# Substitutions in a nanobody against an AfsR/SARP family regulator

The target is an AfsR/SARP family transcriptional regulator from Micromonosporaceae, possibly a single domain of it.

Target sequence: MTVQFRVLGPPEVVRNGRVVPLGGPKQQALLALFLLRPNRFVAAGWLVDALWDARPPASAQTTLRTYVAGLRRAVEPQRSHREPARVLRSHPRGYELRVDADAVDADGVLGG

Starting nanobody, numbered sequentially along the chain: EVQLVESGGGLVQAGGSLRLSCVASGIPIRLLVIAWYRQPPGNERDWVATIIMQFVFYADSVKGRFTVSRDNAKNTLYLQMNSLEPEDTATYYCWDRFDNIWGQGTLVTVSS

The two are predicted to dock like this:
């Protein structure tokens, strides 16, 4: 099972050749933030501040966890007992999106 | 080094329009998470808008009147301000959230 990320237009998760719906603009922006820092730890507090620059609502951290769970379902392939299950990893204070070098259509955004 | 330079401020009558520019150097602007902030005279900085890749989020006070756009070839972010009100009078700043770099600001004065 193969997961790809598109960044030359709207950020998208492509699983098995099909685009996976991510929900509304903030959920899509969450994917964008991870793709701007691939394979790196991103603090949950930083993500909250980036998504809700103005005063975040009291529910912002809970909402972020819900968005991450939805994104994790989109990027986690159908389970195989023999394969690693962790593309979007959780850490004590944040998250990390694991992206293979050729899993992104990287012209432009990540193109270093 | 990464630098941001705002321009386009000036005096405009209420109901008028103005377009601000934020020119980035040192890094492609598409790779930045940039916010517009404004500081009214004698007050604290207020959030105006944030762009994350192609997603733009606006403060309620400016929705429908202000539009953010980006020109990657010119490495420039724009803030188009329509239907200006005297309450929009402020020094406007662009801010690179990843690097915590602010521009020097550009003054917008809206006369009644």
């Amino acid at each position: 099972m193969t997961v790809q990320f598109r960044v030359l237009g709207p950020p998208e998760v492509v699983r098995n050749g099909r685009v996976v719906p991510l929900g509304g603009p903030k959920q899509q922006a969450l994917l964008a933030l991870f793709l701007l820092r691939p394979n790196r730890f991103v603090a949950a507090g930083w993500l909250v501040d980036a998504l809700w620059d103005a005063r975040p609502p009291a529910s912002a951290q809970t909402t972020l966890r819900t968005y991450v769970a939805g994104l994790r379902r989109a990027v986690e392939p159908q389970r195989s007992h023999r394969e690693p299950a962790r593309v979007l990893r959780s850490h004590p204070r944040g998250y990390e999106l694991r992206v293979d070098a050729d899993a992104v259509d990287a012209d432009g955004v990540l193109g270093g | 080094e990464v630098q941001l330079v705002e321009s386009g401020g000036g005096l405009v009558q209420a109901g008028g329009s103005l377009r601000l520019s934020c020119v980035a150097s040192g890094i492609p602007i598409r790779l930045l998470v940039i916010a517009w902030y404004r500081q009214p005279p004698g007050n604290e900085r207020d959030w105006v808008a944030t762009i994350i890749m192609q997603f733009v989020f606006y403060a309620d006070s400016v929705k429908g009147r202000f539009t953010v756009s980006r020109d990657n070839a010119k490495n420039t972010l724009y803030l188009q301000m329509n239907s200006l009100e005297p309450e929009d009078t402020a020094t406007y700043y662009c801010w690179d959230r990843f690097d915590n770099i602010w521009g020097q600001g550009t003054l917008v004065t809206v006369s009644s």

All structures and binding changes described here are computational predictions, and none has been confirmed by measurement.

1. The predicted binding outcome for R97F, compared with the starting design, is a large loss. In CDR3, R97 forms a salt bridge with target D53, hydrogen-bonds to the backbone of D49 and rests against W46 and A50. The mutant cannot be placed reliably, probably because phenylalanine can make neither polar bond. The starting design remains the running best.

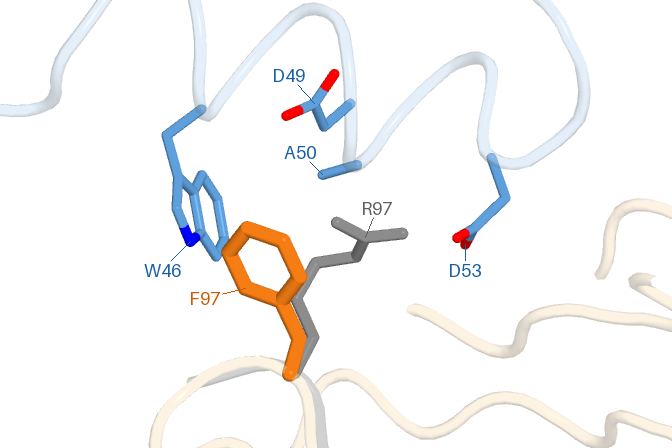
R97F overlaid on the earlier pose near target W46, D49, A50 and D53, with the old side chain gray, the new one orange and target residues blue. Only one of the repeated predictions is pictured each time, with dashes for its possible hydrogen bonds; some don't hold up in repeat predictions, and the text doesn't count them.

2. Q54Y with F98T vs. the running best: weaker predicted binding. Q54 in CDR2 hydrogen-bonds to the backbone of target G9 and touches P10, while F98 in CDR3 lies against target L36, R37 and W46. The mutant has no dependable binding geometry. Threonine would cover much less surface than the ring, but either substitution could be responsible, and both are dropped.

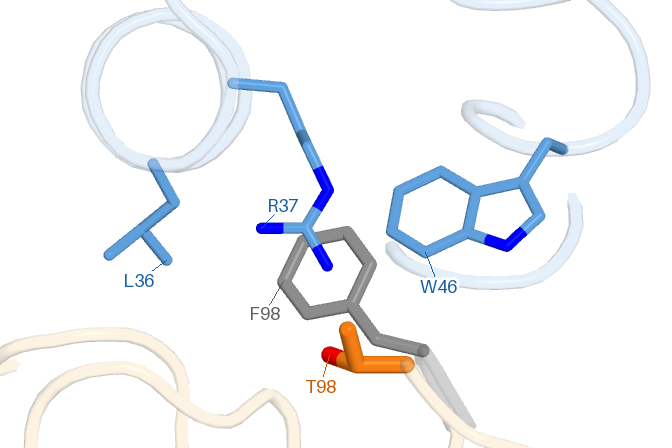
F98T overlaid on the earlier pose beside target L36, R37 and W46.

3. M53S with Q54I is predicted to improve affinity for the target. In CDR2, M53 lies against target V7, P11, A32 and L36, whereas serine only grazes G9, P11 and A32. I54 exchanges the hydrogen bond to target G9 for nonpolar contact with G9 and P10, and binder I52 gains contact with target A29. A smaller residue at 53 may let the loop settle closer, though the two effects cannot be separated. This mutant becomes the running best.

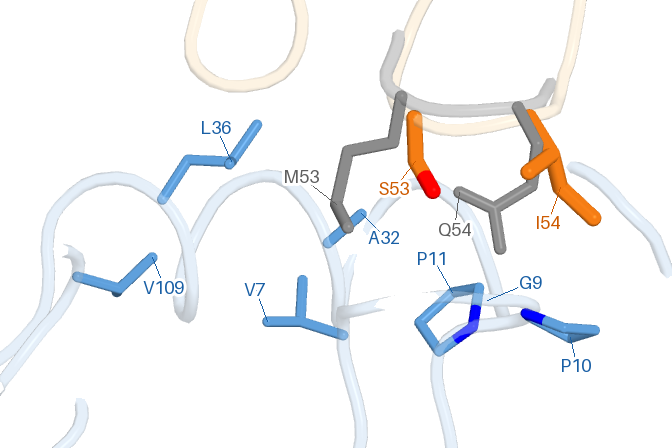
M53S and Q54I with target V7, G9, P10, P11, A32 and L36.

4. L31P with V33L in the binder is expected to lower affinity sharply. Both CDR1 residues make only light contact beforehand, L31 with target L36, R37 and V109, and V33 with target L33 and L36. Such faint contacts do not explain why the mutant finds no reliable pose. Proline might distort the loop, or the larger leucine might crowd it. Neither is kept.

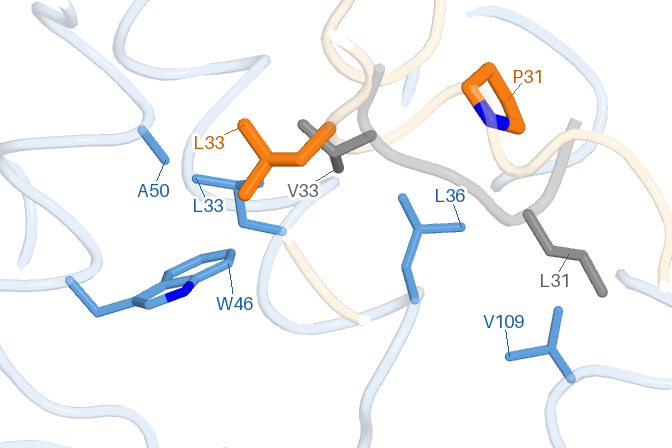
L31P and V33L overlaid on the earlier pose near target L33, L36 and V109.

5. For F57L, with the running best as the point of comparison, the predicted outcome is a wash. F57 in CDR2 covers target P25, K26 and A29, while leucine meets target L51 instead. One hydrophobic contact seems to compensate for the others, so the ring appears dispensable here. The running best keeps F57.

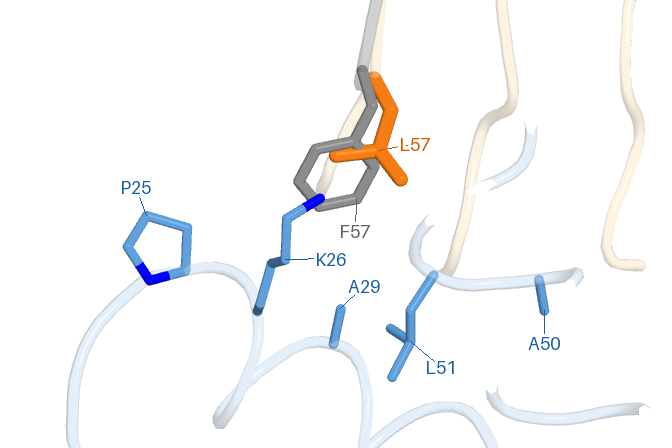
F57L among target P25, K26, A29 and L51.

6. I52W vs. the running best: much weaker in the prediction. I52 in CDR2 fits against A29 and L33 on a target helix. With tryptophan, the complex cannot be modelled with confidence, which suggests that the bulky indole has too little room. I52 stays.

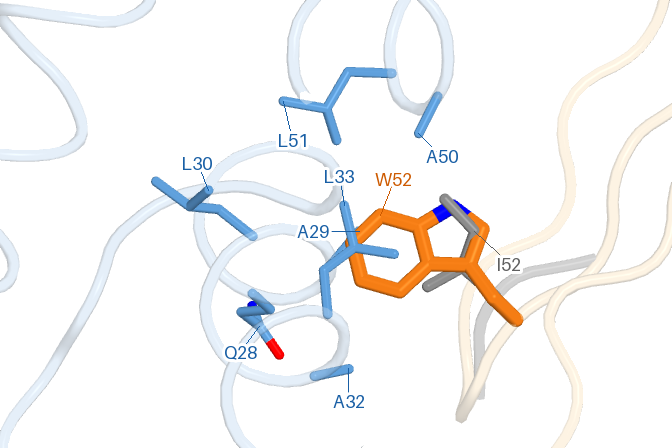
I52W overlaid on the earlier pose near target A29, A32 and L33.

7. L31M improves the computed affinity. Leucine at this CDR1 position only brushes target L36, R37 and V109, but methionine makes firm contact with L36 and L110. Its unbranched, flexible chain plausibly reaches hydrophobic surface that leucine cannot. L31M joins the running best.

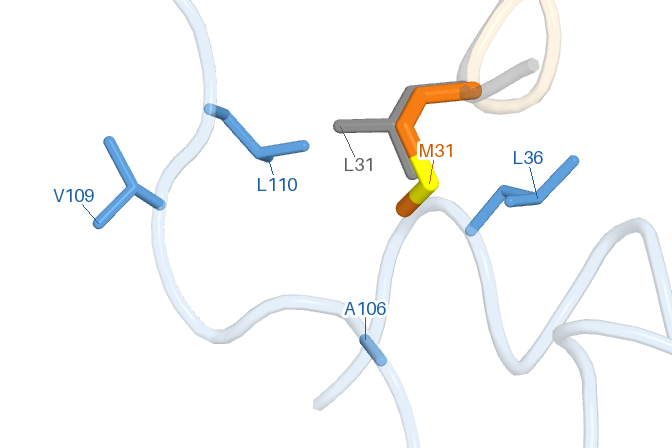
L31M beside target L36, V109 and L110.

8. T50Y is expected to reduce affinity greatly. T50 in CDR2 hydrogen-bonds to target D53, and the mutant yields no trustworthy pose. Tyrosine also carries a hydroxyl, but holds it much farther from the backbone, so it probably cannot make the same bond and may collide with the target. T50 is retained.

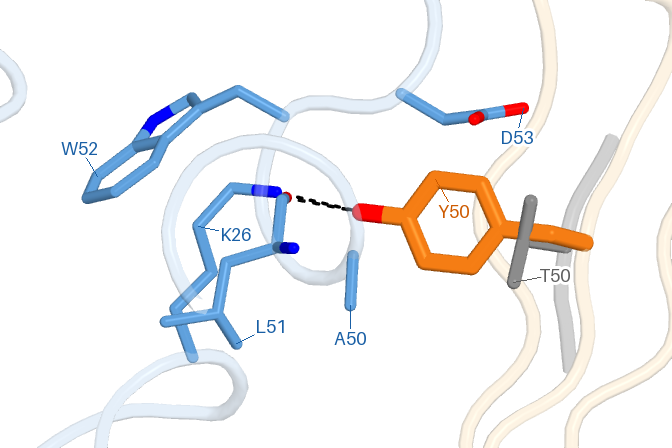
T50Y near target A50, L51, W52 and D53.

9. The modelled outcome for S53K against the running best is a loss. Serine lightly touches target V7, G9, P11 and A32, whereas lysine presses against A32 and L36. Elsewhere, binder M31 loses target L36 and L110, and binder I52 loses target A29. The long, charged chain seems to gain its contacts at its neighbours' expense, so S53 stays.

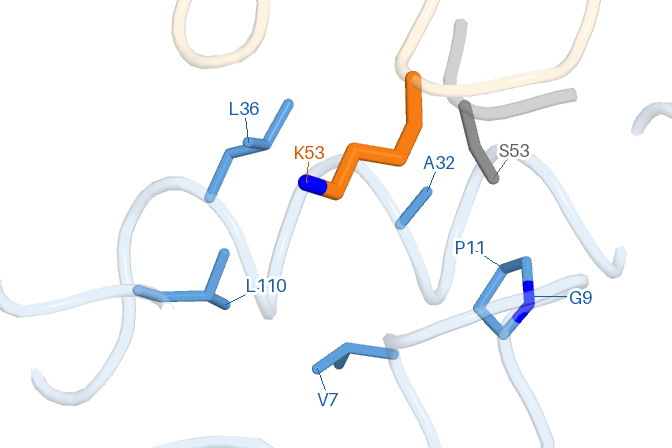
S53K with target V7, G9, P11, A32 and L36.

10. G26S with I27L vs. the running best: far weaker predicted binding. In CDR1, G26 has no lasting contact with the target, and I27 leans on target L110. The mutant's placement is uncertain. Losing glycine's flexibility or moving the branch point at 27 could reshape the loop, but the contacts do not settle the cause. Both are discarded.

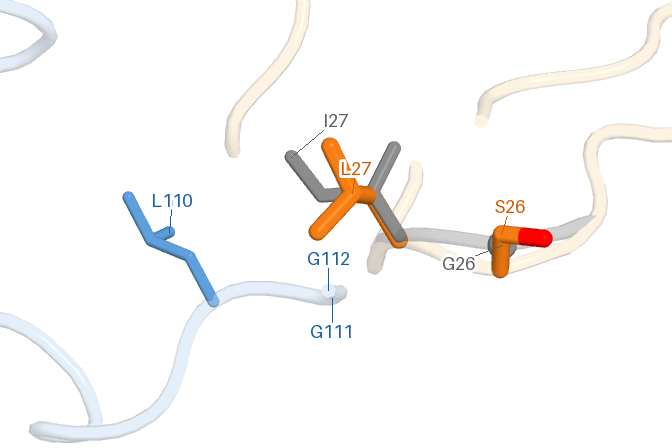
G26S and I27L overlaid on the earlier pose near target L110, G111 and G112.

11. I27V with F55V weakens the predicted affinity. V27 no longer holds target L110. In CDR2, F55 spans target P11, P25, Q28 and A29, of which valine keeps only P25, and binder M31 also loses target L36. Both side chains shrink without adding any interaction, which may explain the loss, though their shares are unknown. Neither carries forward.

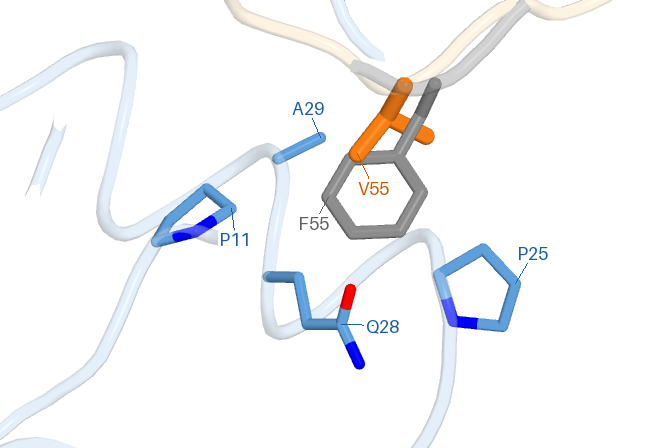
F55V beside target P11, P25, Q28 and A29.

12. P28S with I52A is expected to lower affinity by a wide margin. P28 in CDR1 only skims target V109, while I52 sits against target A29 and L33. No convincing pose emerges. Alanine could leave a gap against the helix, and serine could loosen CDR1, so the cause is unresolved. The running best is unchanged.

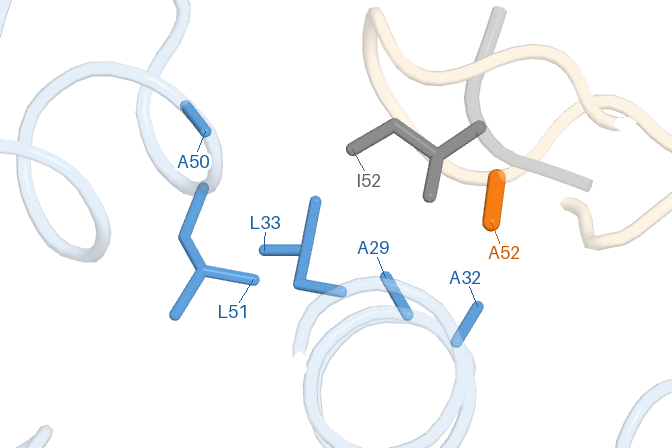
I52A near target A29, A32 and L33.

13. The predicted outcome for F55N, relative to the running best, is a large gain. Asparagine gives up the ring's contacts with target P11 and A29, keeps P25 and forms a hydrogen bond with target Q28. Valine also kept P25 in mutant 11 but could not make this bond, so a matched polar partner probably matters more than smaller size. F55N enters the running best.

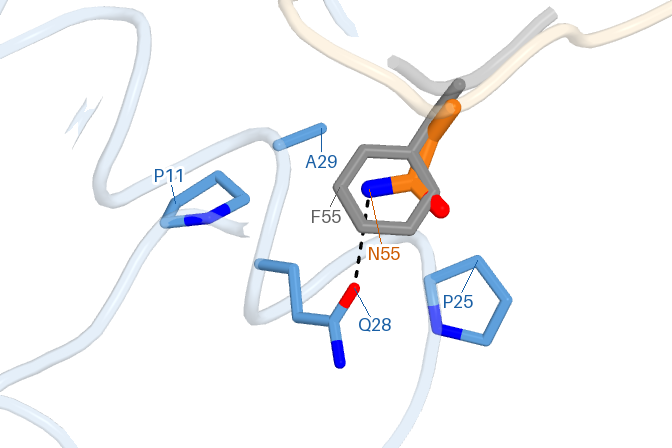
F55N with target P11, P25, Q28 and A29.

14. F57L with R97I vs. the running best: much weaker as modelled. The substitutions remove the ring lying over target P25, K26 and A29 and the arginine bonded to target D49 and D53, and the pose becomes unreliable. F57L alone was neutral in an earlier background, while R97F was predicted to be very costly, so the lost charge is the likelier cause. Both are dropped.

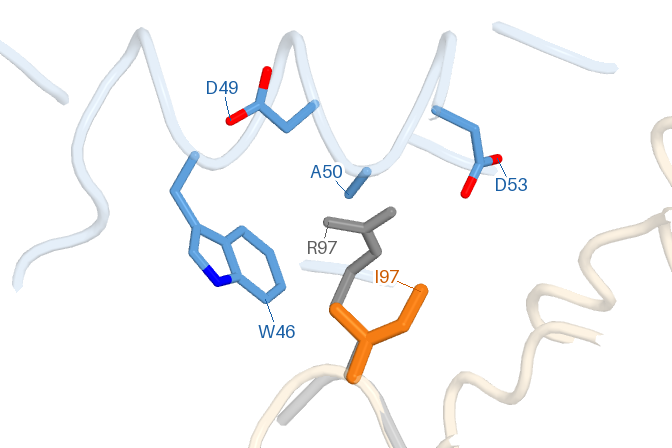
R97I overlaid on the earlier pose near target W46, D49, A50 and D53.

15. R97K leaves the predicted affinity about as it is. Lysine preserves the salt bridge with target D53, the bond to the D49 backbone and the contact with A50, but loses W46. Binder V33, Y37 and W47 gain contacts with target L33, D53 and A54 respectively, while binder R30 loses its salt bridge to target D107. Taken with the phenylalanine and isoleucine mutants, this suggests that positive charge is what position 97 needs. R97 remains.

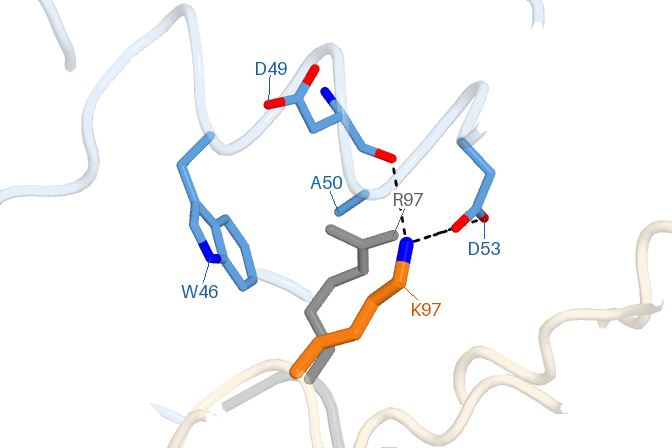
R97K with target W46, D49, A50 and D53.

16. A35H is expected to lower affinity steeply. A35, at the end of CDR1, just reaches target D53, and the mutant cannot be positioned with confidence. Histidine may crowd the space where binder T50 and R97 engage that aspartate. A35 is kept.

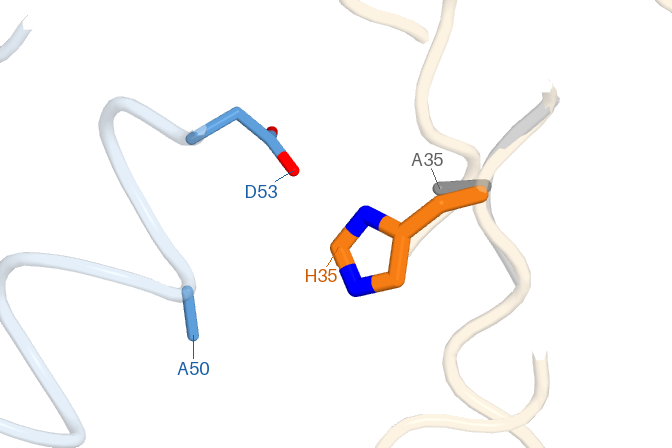
A35H overlaid on the earlier pose near target A50 and D53.

17. The computed outcome for I54T with F57L, against the running best, is a large loss. I54 rests on target P10 and F57 on target P25, K26 and A29, but the mutant has no credible pose. Threonine offers the proline less nonpolar surface, though F57L may also be less tolerable now that the F55 ring is gone. Neither is adopted.

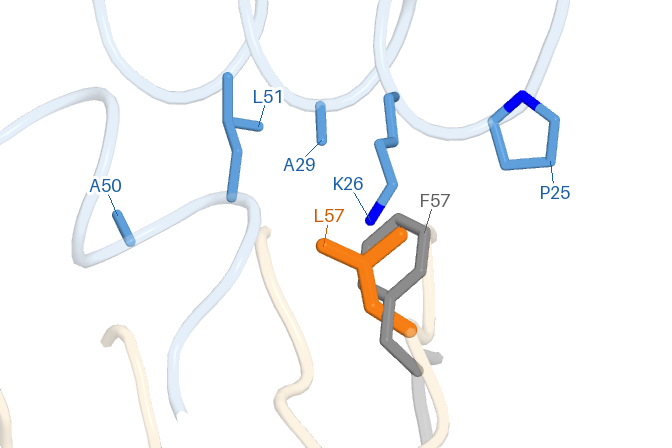
F57L near target P25, K26, A29 and L51.

The best design overall is mutant 13, which carries L31M, M53S, Q54I and F55N. Its modelled interface is confident, and it is predicted to bind far better than the starting nanobody.

Final sequence: EVQLVESGGGLVQAGGSLRLSCVASGIPIRMLVIAWYRQPPGNERDWVATIISINVFYADSVKGRFTVSRDNAKNTLYLQMNSLEPEDTATYYCWDRFDNIWGQGTLVTVSS

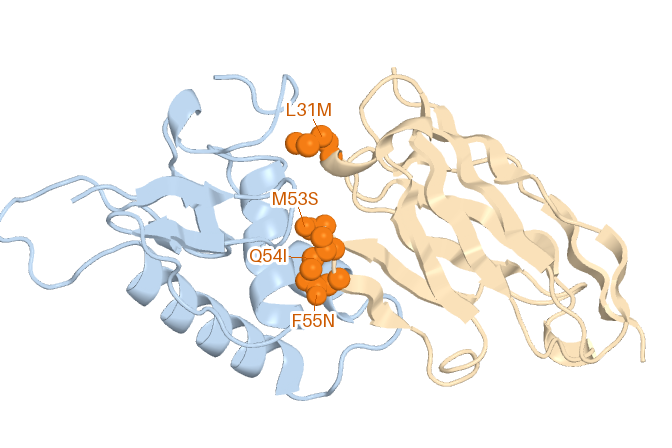
The final complex, with the target pale blue, the binder pale orange and the side chains that differ from the start as orange spheres.

For this target, the predictions favor a polar anchor at its D53. Binder W47 and T50 hydrogen-bond to that aspartate, and position 97 supplies a positive charge, from arginine or lysine, that also reaches the target's D49 backbone. Binder R30 adds a salt bridge to target D107.

Around this anchor, the models favor closely fitting hydrophobic side chains: binder I52 against target A29 and L33, M31 against target L36, V109 and L110, and F98 against target L33, L36, R37 and W46. Binder I54 covers target P10, and F57 covers target P25, K26 and A29, although leucine was tolerated at 57 in one background. Two CDR2 positions do best with compact polar residues: S53, which bonds to the backbone of target G9 in the final model, and N55, which bonds to target Q28.

The predictions argue against an uncharged residue at binder position 97, bulky rings at 35, 50 or 52, and lysine at 53. Substitutions at 26 to 28 also call for caution, although they were only tested in pairs.